The target was an MbcA/ParS/Xre antitoxin family protein from Pseudomonas monteilii.

Target sequence: MRSEDLGLPLEAGEAIRLALSLFGGNELATKNWLNTPAIALSGIKPVELLVSDAGRQQVVELIWKLENGVSI

Starting nanobody, numbered sequentially along the chain: QVQLVESGGGSVQAGGSLRLSCVASGDTGGILVMGWFRQAPGKEREGVAALNTVLGRTYYADSVKGRFTVSLDNAKNTVYLQMNSLKPEDTALYYCAAGDSAANEGTWPKGFDYWGQGTQVTVSA

Predicted structure:
Amino acid sequence: MRSEDLGLPLEAGEAIRLALSLFGGNELATKNWLNTPAIALSGIKPVELLVSDAGRQQVVELIWKLENGVSI
Amino acid sequence: QVQLVESGGGSVQAGGSLRLSCVASGDTGGILVMGWFRQAPGKEREGVAALNTVLGRTYYADSVKGRFTVSLDNAKNTVYLQMNSLKPEDTALYYCAAGDSAANEGTWPKGFDYWGQGTQVTVSA
Repeated sequence: MRSEDLGLPLEAGEAIRLALSLFGGNELATKNWLNTPAIALSGIKPVELLVSDAGRQQVVELIWKLENGVSI
Repeated sequence: QVQLVESGGGSVQAGGSLRLSCVASGDTGGILVMGWFRQAPGKEREGVAALNTVLGRTYYADSVKGRFTVSLDNAKNTVYLQMNSLKPEDTALYYCAAGDSAANEGTWPKGFDYWGQGTQVTVSA
């Protein structure tokens, strides 16, 4: 799954890879989550955040929280 | 601040169905778990159903498995509790709850920090 296939900047590649890992390598579930408004992201779609440095950081931090089970 | 508003409670005969709704508003960023609790008069509040808002994993009390379904509509910031095959022992005040803690695999989520006012469900024999 590449950032360009999702219409995202190359800088989003790491966040996409982390999201894919979060969903156990399930590309369909990952794409669905990326394109769905998320309560955990204040109702914003992950793809809409991944277009900026600040938004990308928000997504990466959320994934870390879910994988580690603790607040950072 | 997150506000949770429940609706859909009411009176129904045993065997009937109800669907509860809970709309989340305000600053919902960081909410990782949402769920439903209930409290009958003279009893402690107990967990009924919950879900992880990102992964979609669901959790149910043994007493409601197979009868109740929790679901989330992300576009509407709304969690639902579909309650089927209702029994008199399901009579309680039902609360919506939310938190920013990640759900543990195979166990009930902890760290519900936000609570609604509750909606009454009454099931007559």

All structures were computed, and each shift in binding reflects how a structure prediction model rated the variant's interface, not a measurement.

The first step, V54→G in the nanobody's CDR2, was predicted to diminish binding sharply. Valine had rested against the target's W33 and L66, and the variant could not be placed reliably. Glycine has no side chain, so it probably left this hydrophobic patch uncovered.

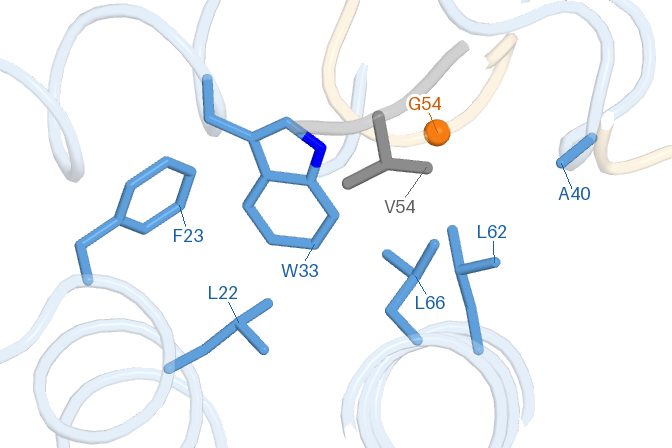
V54→G near target F23, W33 and L66, with the old side chain in gray, the new one in orange and target residues in blue. Only one of the repeated predictions is pictured each time, with dashes for its possible hydrogen bonds; the text follows the consensus of the predictions, so the two can differ.

Combining L32→D in CDR1 with V54→W also greatly diminished predicted binding. L32 had lain against target K65 and L66, and the variant's position was uncertain. A charge beside the target's leucine or a bulky ring in the valine's place could each have been responsible.

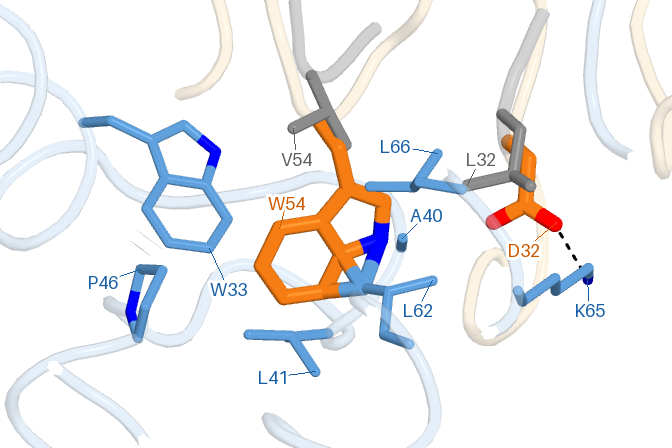
L32→D and V54→W with target W33, K65 and L66.

On its own, L32→H was predicted to diminish binding severely. No dependable binding mode emerged. The rigid, polar ring may have fitted poorly where leucine had met target L66 and the aliphatic stem of K65.

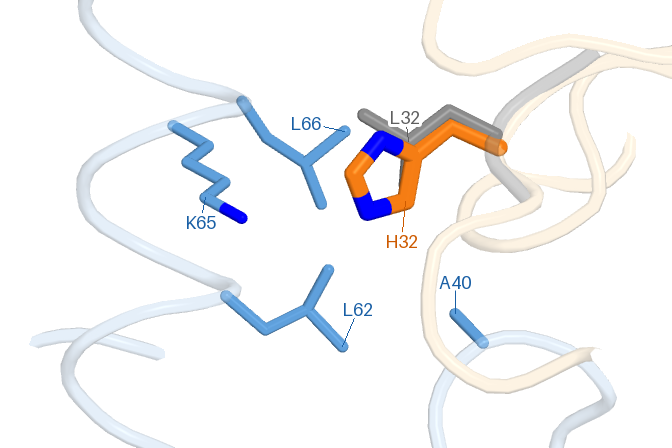
L32→H beside target K65 and L66.

The next step paired T28→P in CDR1 with L55→F in CDR2, and predicted binding fell steeply. T28 had hydrogen-bonded to the backbone of target I39, while L55 had covered target L22 and F23. Proline cannot donate a hydrogen bond and phenylalanine needs more room, but without a reliable structure neither could be singled out.

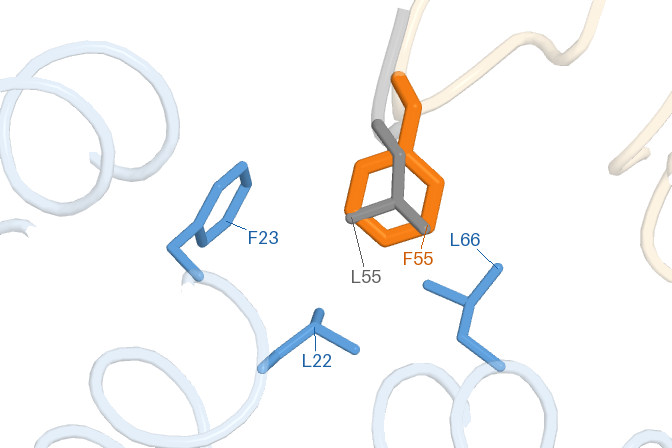
L55→F with target L22, F23 and L66.

I31→V in CDR1 left predicted binding essentially unchanged. Isoleucine had sat against target I39, whereas the shorter valine only grazed I39 and A40, suggesting that close packing here mattered little. The starting design remained the baseline.

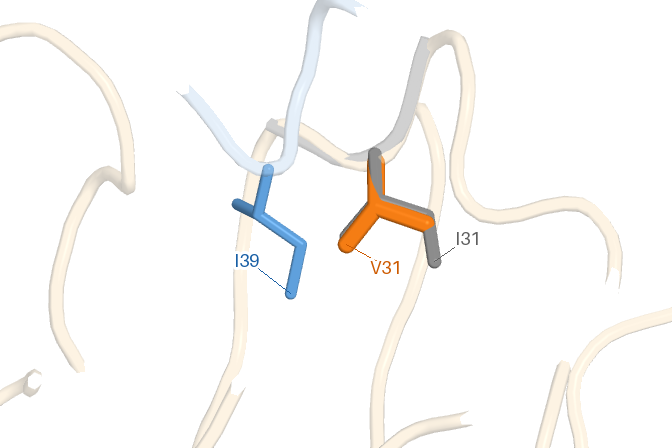
I31→V next to target I39.

Together, L32→T and the CDR3 change A103→G were predicted to boost binding. Threonine kept the contact with target L66 but gave up K65, which now formed a salt bridge and packing contacts with the nanobody's D100. G103 brushed target L66, G69 and V70, where alanine had made no consistent contact, and the nanobody's D27 gained a hydrogen bond to target S42. Smaller residues may have let the loops settle closer, although their contributions could not be separated. Both changes entered the baseline.

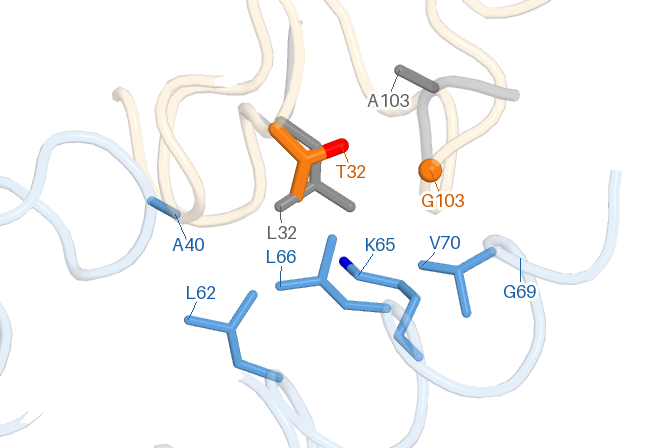
L32→T and A103→G around target K65, L66, G69 and V70.

L55→F with N104→G in CDR3 was predicted to diminish binding substantially. Phenylalanine still met target L22 and F23, while glycine lost the asparagine's faint contact with target G69. Elsewhere, the D27 bond to target S42 disappeared, as did the packing of V54 against target L62 and of D100 against target K65. New contacts, including those with target I39, apparently did not compensate.

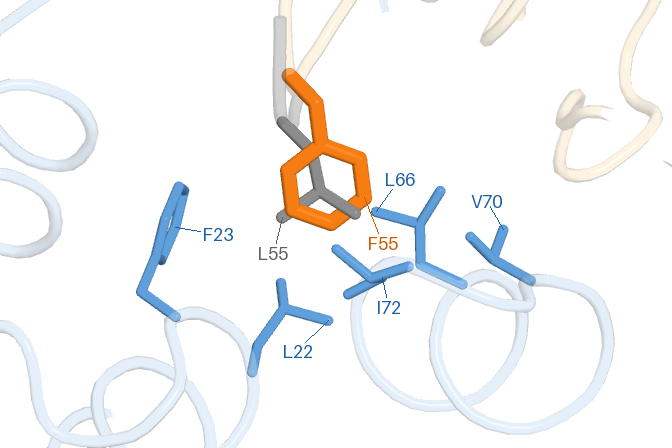
L55→F near target L22, F23 and L66.

A boost in binding was predicted for Y59→L in CDR2. Tyrosine had made no lasting contact, but leucine reached I72, the last residue of the target chain. The nanobody's N52 also gained contact with I72 and a hydrogen bond to its backbone, and T32 reached target V70, although V54 lost target L62. A smaller aliphatic side chain seemed to accommodate the target's tail better. This variant became the baseline.

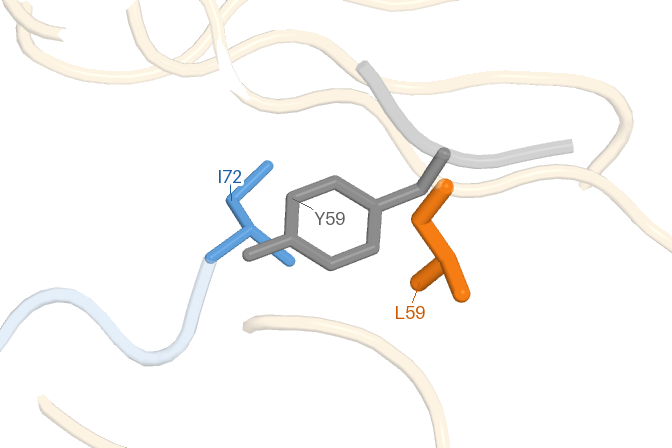
Y59→L beside target I72.

V54→H together with L55→F produced a large drop in predicted binding. The complex could not be modelled with confidence. Two rings had replaced adjacent aliphatic side chains, possibly crowding the target surface formed by L22, F23, W33 and L66.

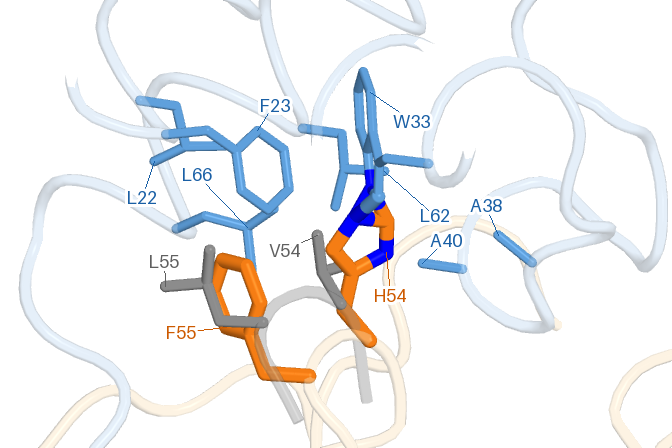
V54→H and L55→F with target L22, F23, W33 and L66.

The pair I31→L and V54→I was predicted to diminish binding markedly. L31 made only glancing contact with target I39 and A40, while I54 kept target W33 and L66 and added L62. These contacts did not explain the loss. Since loosened packing at position 31 had been tolerated earlier, the extra bulk at 54 was the likelier, though unproven, cause.

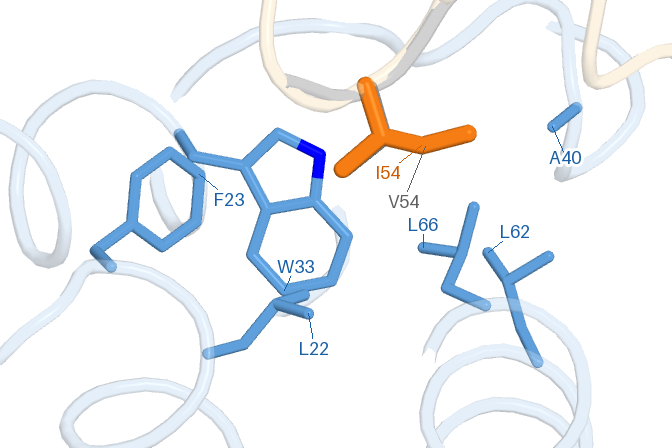
V54→I among target W33, L62 and L66.

Predicted binding was also greatly diminished by L55→F with D100→E in CDR3. F55 stayed against target L22 and F23, but the longer glutamate lost the salt bridge to target K65 despite keeping the charge. Hydrogen bonds from N52 to target I72 and from N104 to target S71 vanished too. Every variant containing F55 had fared badly, which cast suspicion on it, but it was never tested alone.

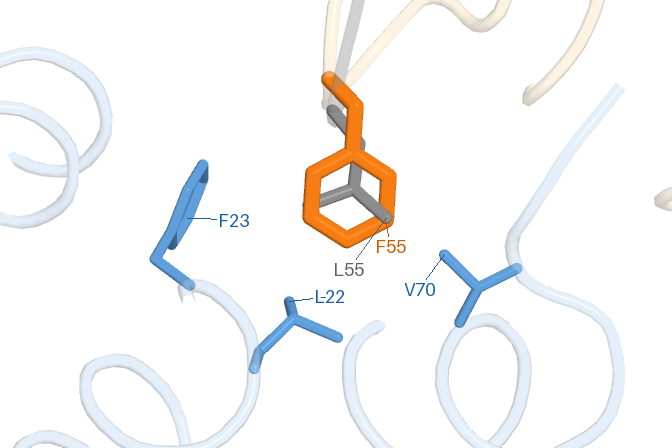
L55→F with target L22, F23 and V70.

L55→P combined with A102→V in CDR3 was predicted to diminish binding heavily, and the variant had no well-defined placement. A102 had only skimmed target G69, whereas L55 had covered target L22 and F23. Proline may have removed that cover and strained the loop, though an effect of the valine could not be excluded.

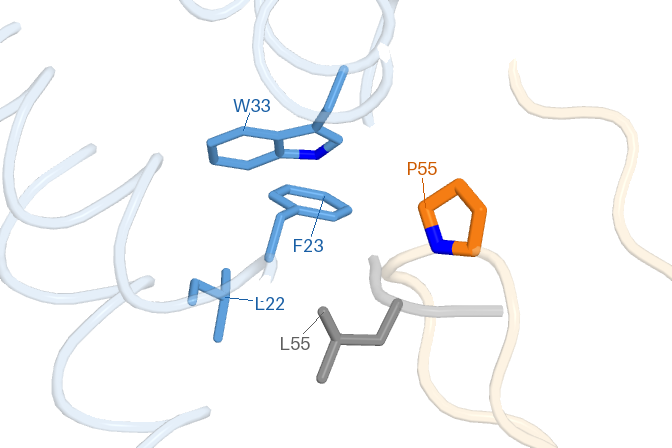
L55→P near target L22, F23 and W33.

G29→Y in CDR1 made no appreciable difference to predicted binding. The backbone hydrogen bond to target S42 survived, and the ring added contacts with target L41 and Q58. The site evidently had room for a large side chain, but the added contacts brought no clear benefit, and the change was not kept.

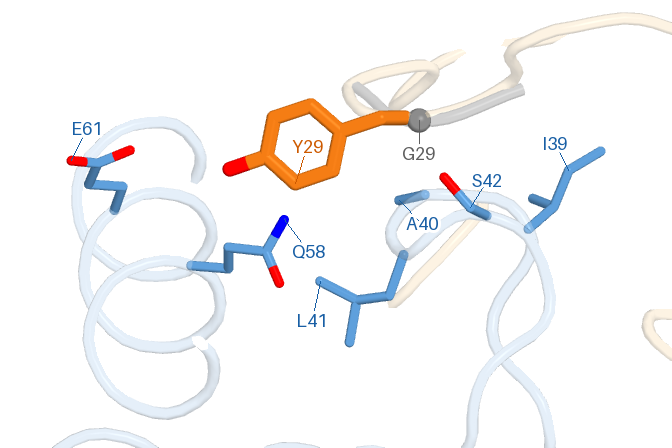
G29→Y with target L41, S42 and Q58.

Two CDR2 changes, N52→Q and R57→Y, were predicted to diminish binding strongly. Both original residues had touched target I72, with N52 also hydrogen-bonding to its backbone. The new arrangement was uncertain, but a longer amide or a rigid ring could have disturbed this hold on the tail.

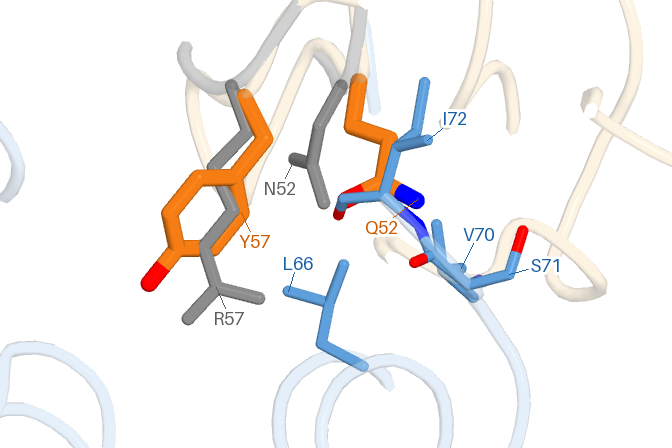
N52→Q and R57→Y, laid onto the earlier design's pose, near target V70, S71 and I72.

For M34→W in CDR1 with T53→M in CDR2, predicted binding dropped far below the baseline. M34 had lightly touched target I39, and T53 target A40. No trustworthy complex resulted, perhaps because the larger side chains crowded that target loop or distorted the nanobody's own loops.

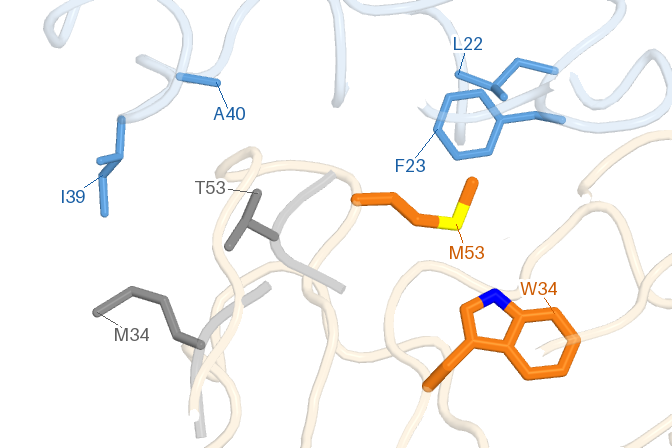
M34→W and T53→M near target I39 and A40.

G29→Q with V54→L was predicted to diminish binding by a wide margin. The model could not settle on a placement, leaving unknown the fate of the contacts with target S42, W33 and L66. Position 29 had already accepted tyrosine, so the longer, differently branched leucine at 54 was the more plausible cause.

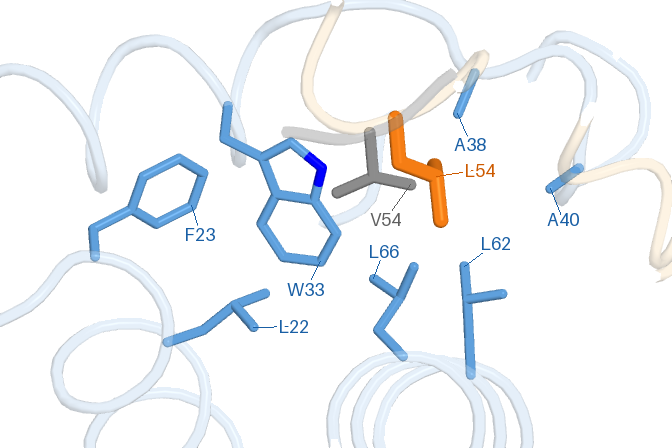
V54→L among target F23, W33, L62 and L66.

I31→F and L59→V together were predicted to boost binding. F31 only skirted target I39 and A40, and V59 kept the contact with target I72. The nanobody's M34 now pressed against target I39, and the backbone of G106 in CDR3 formed hydrogen bonds with target S71. Meanwhile, G103 and N104 lost their bonds to target G69 and S71, and P109 left target I72. The gain may have come from this rearrangement and could not be assigned to either change. Both were carried into the baseline.

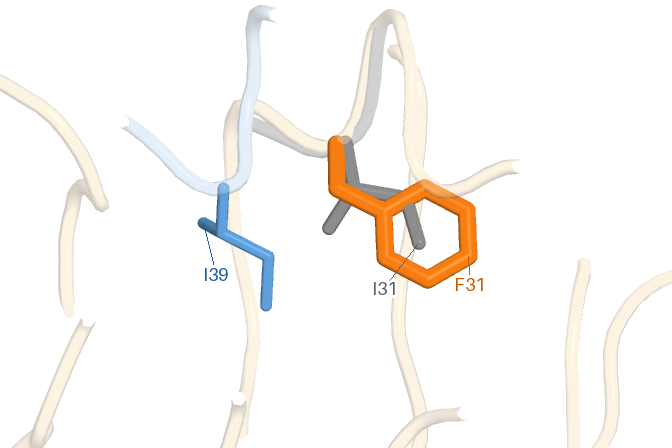
I31→F beside target I39.

With T107→Q in CDR3, predicted binding stayed about level. Glutamine made fuller contact with target S71 than threonine had, while the nanobody's framework residue L72 lost contact with target I39. The two effects may have offset each other, and the baseline was retained.

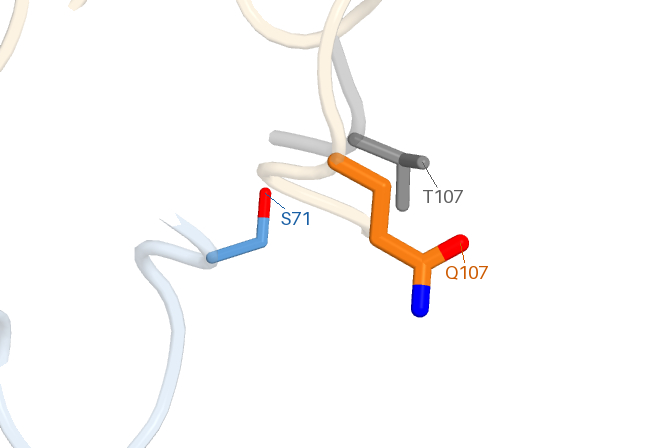
T107→Q next to target S71.

V54→P was predicted to diminish binding drastically. In the baseline, valine nestled against target F23, W33 and L66, whereas the proline variant could not be docked convincingly. Proline's different shape and constrained backbone probably spoiled a close fit, consistent with the poor showing of every other variant at this position.

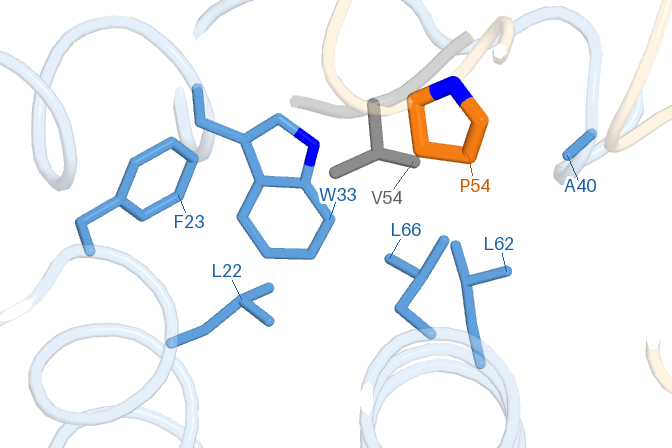
V54→P with target F23, W33 and L66.

The best design therefore carried I31→F, L32→T, Y59→V and A103→G. Its interface was modelled with confidence, and it was predicted to bind far better than the starting nanobody.

Final sequence: QVQLVESGGGSVQAGGSLRLSCVASGDTGGFTVMGWFRQAPGKEREGVAALNTVLGRTVYADSVKGRFTVSLDNAKNTVYLQMNSLKPEDTALYYCAAGDSAGNEGTWPKGFDYWGQGTQVTVSA

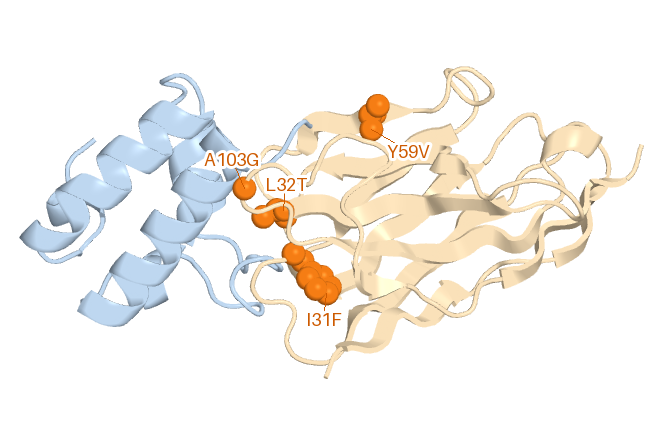
The whole final complex, with the target in pale blue, the nanobody in pale orange and side chains that differ from the start as orange spheres.

Overall, the predictions favored a nanobody that engaged three parts of the target. The helical hydrophobic patch of L22, F23, W33 and L66 was best served by the nanobody's V54 and L55, with threonine at 32 beside target L66 and V70. The target's I39–S42 loop took hydrogen bonds from nanobody residues 27–30 and N74, while M34, T53, L72 and N77 surrounded target I39. The target's tail favored a short amide at nanobody position 52, a modest aliphatic residue at 59 and CDR3 backbone bonds to target S71, with V33 and R57 also flanking target I72.

Nanobody positions 29, 31 and 107 tolerated substitution, although extra contacts alone did not ensure a predicted gain. The predictions argued most clearly against glycine or proline at 54 and histidine at 32. Evidence from paired changes also discouraged larger residues at 54, replacing L55, aspartate at 32, glutamate at 100, and added bulk at 34, 52, 53 or 57.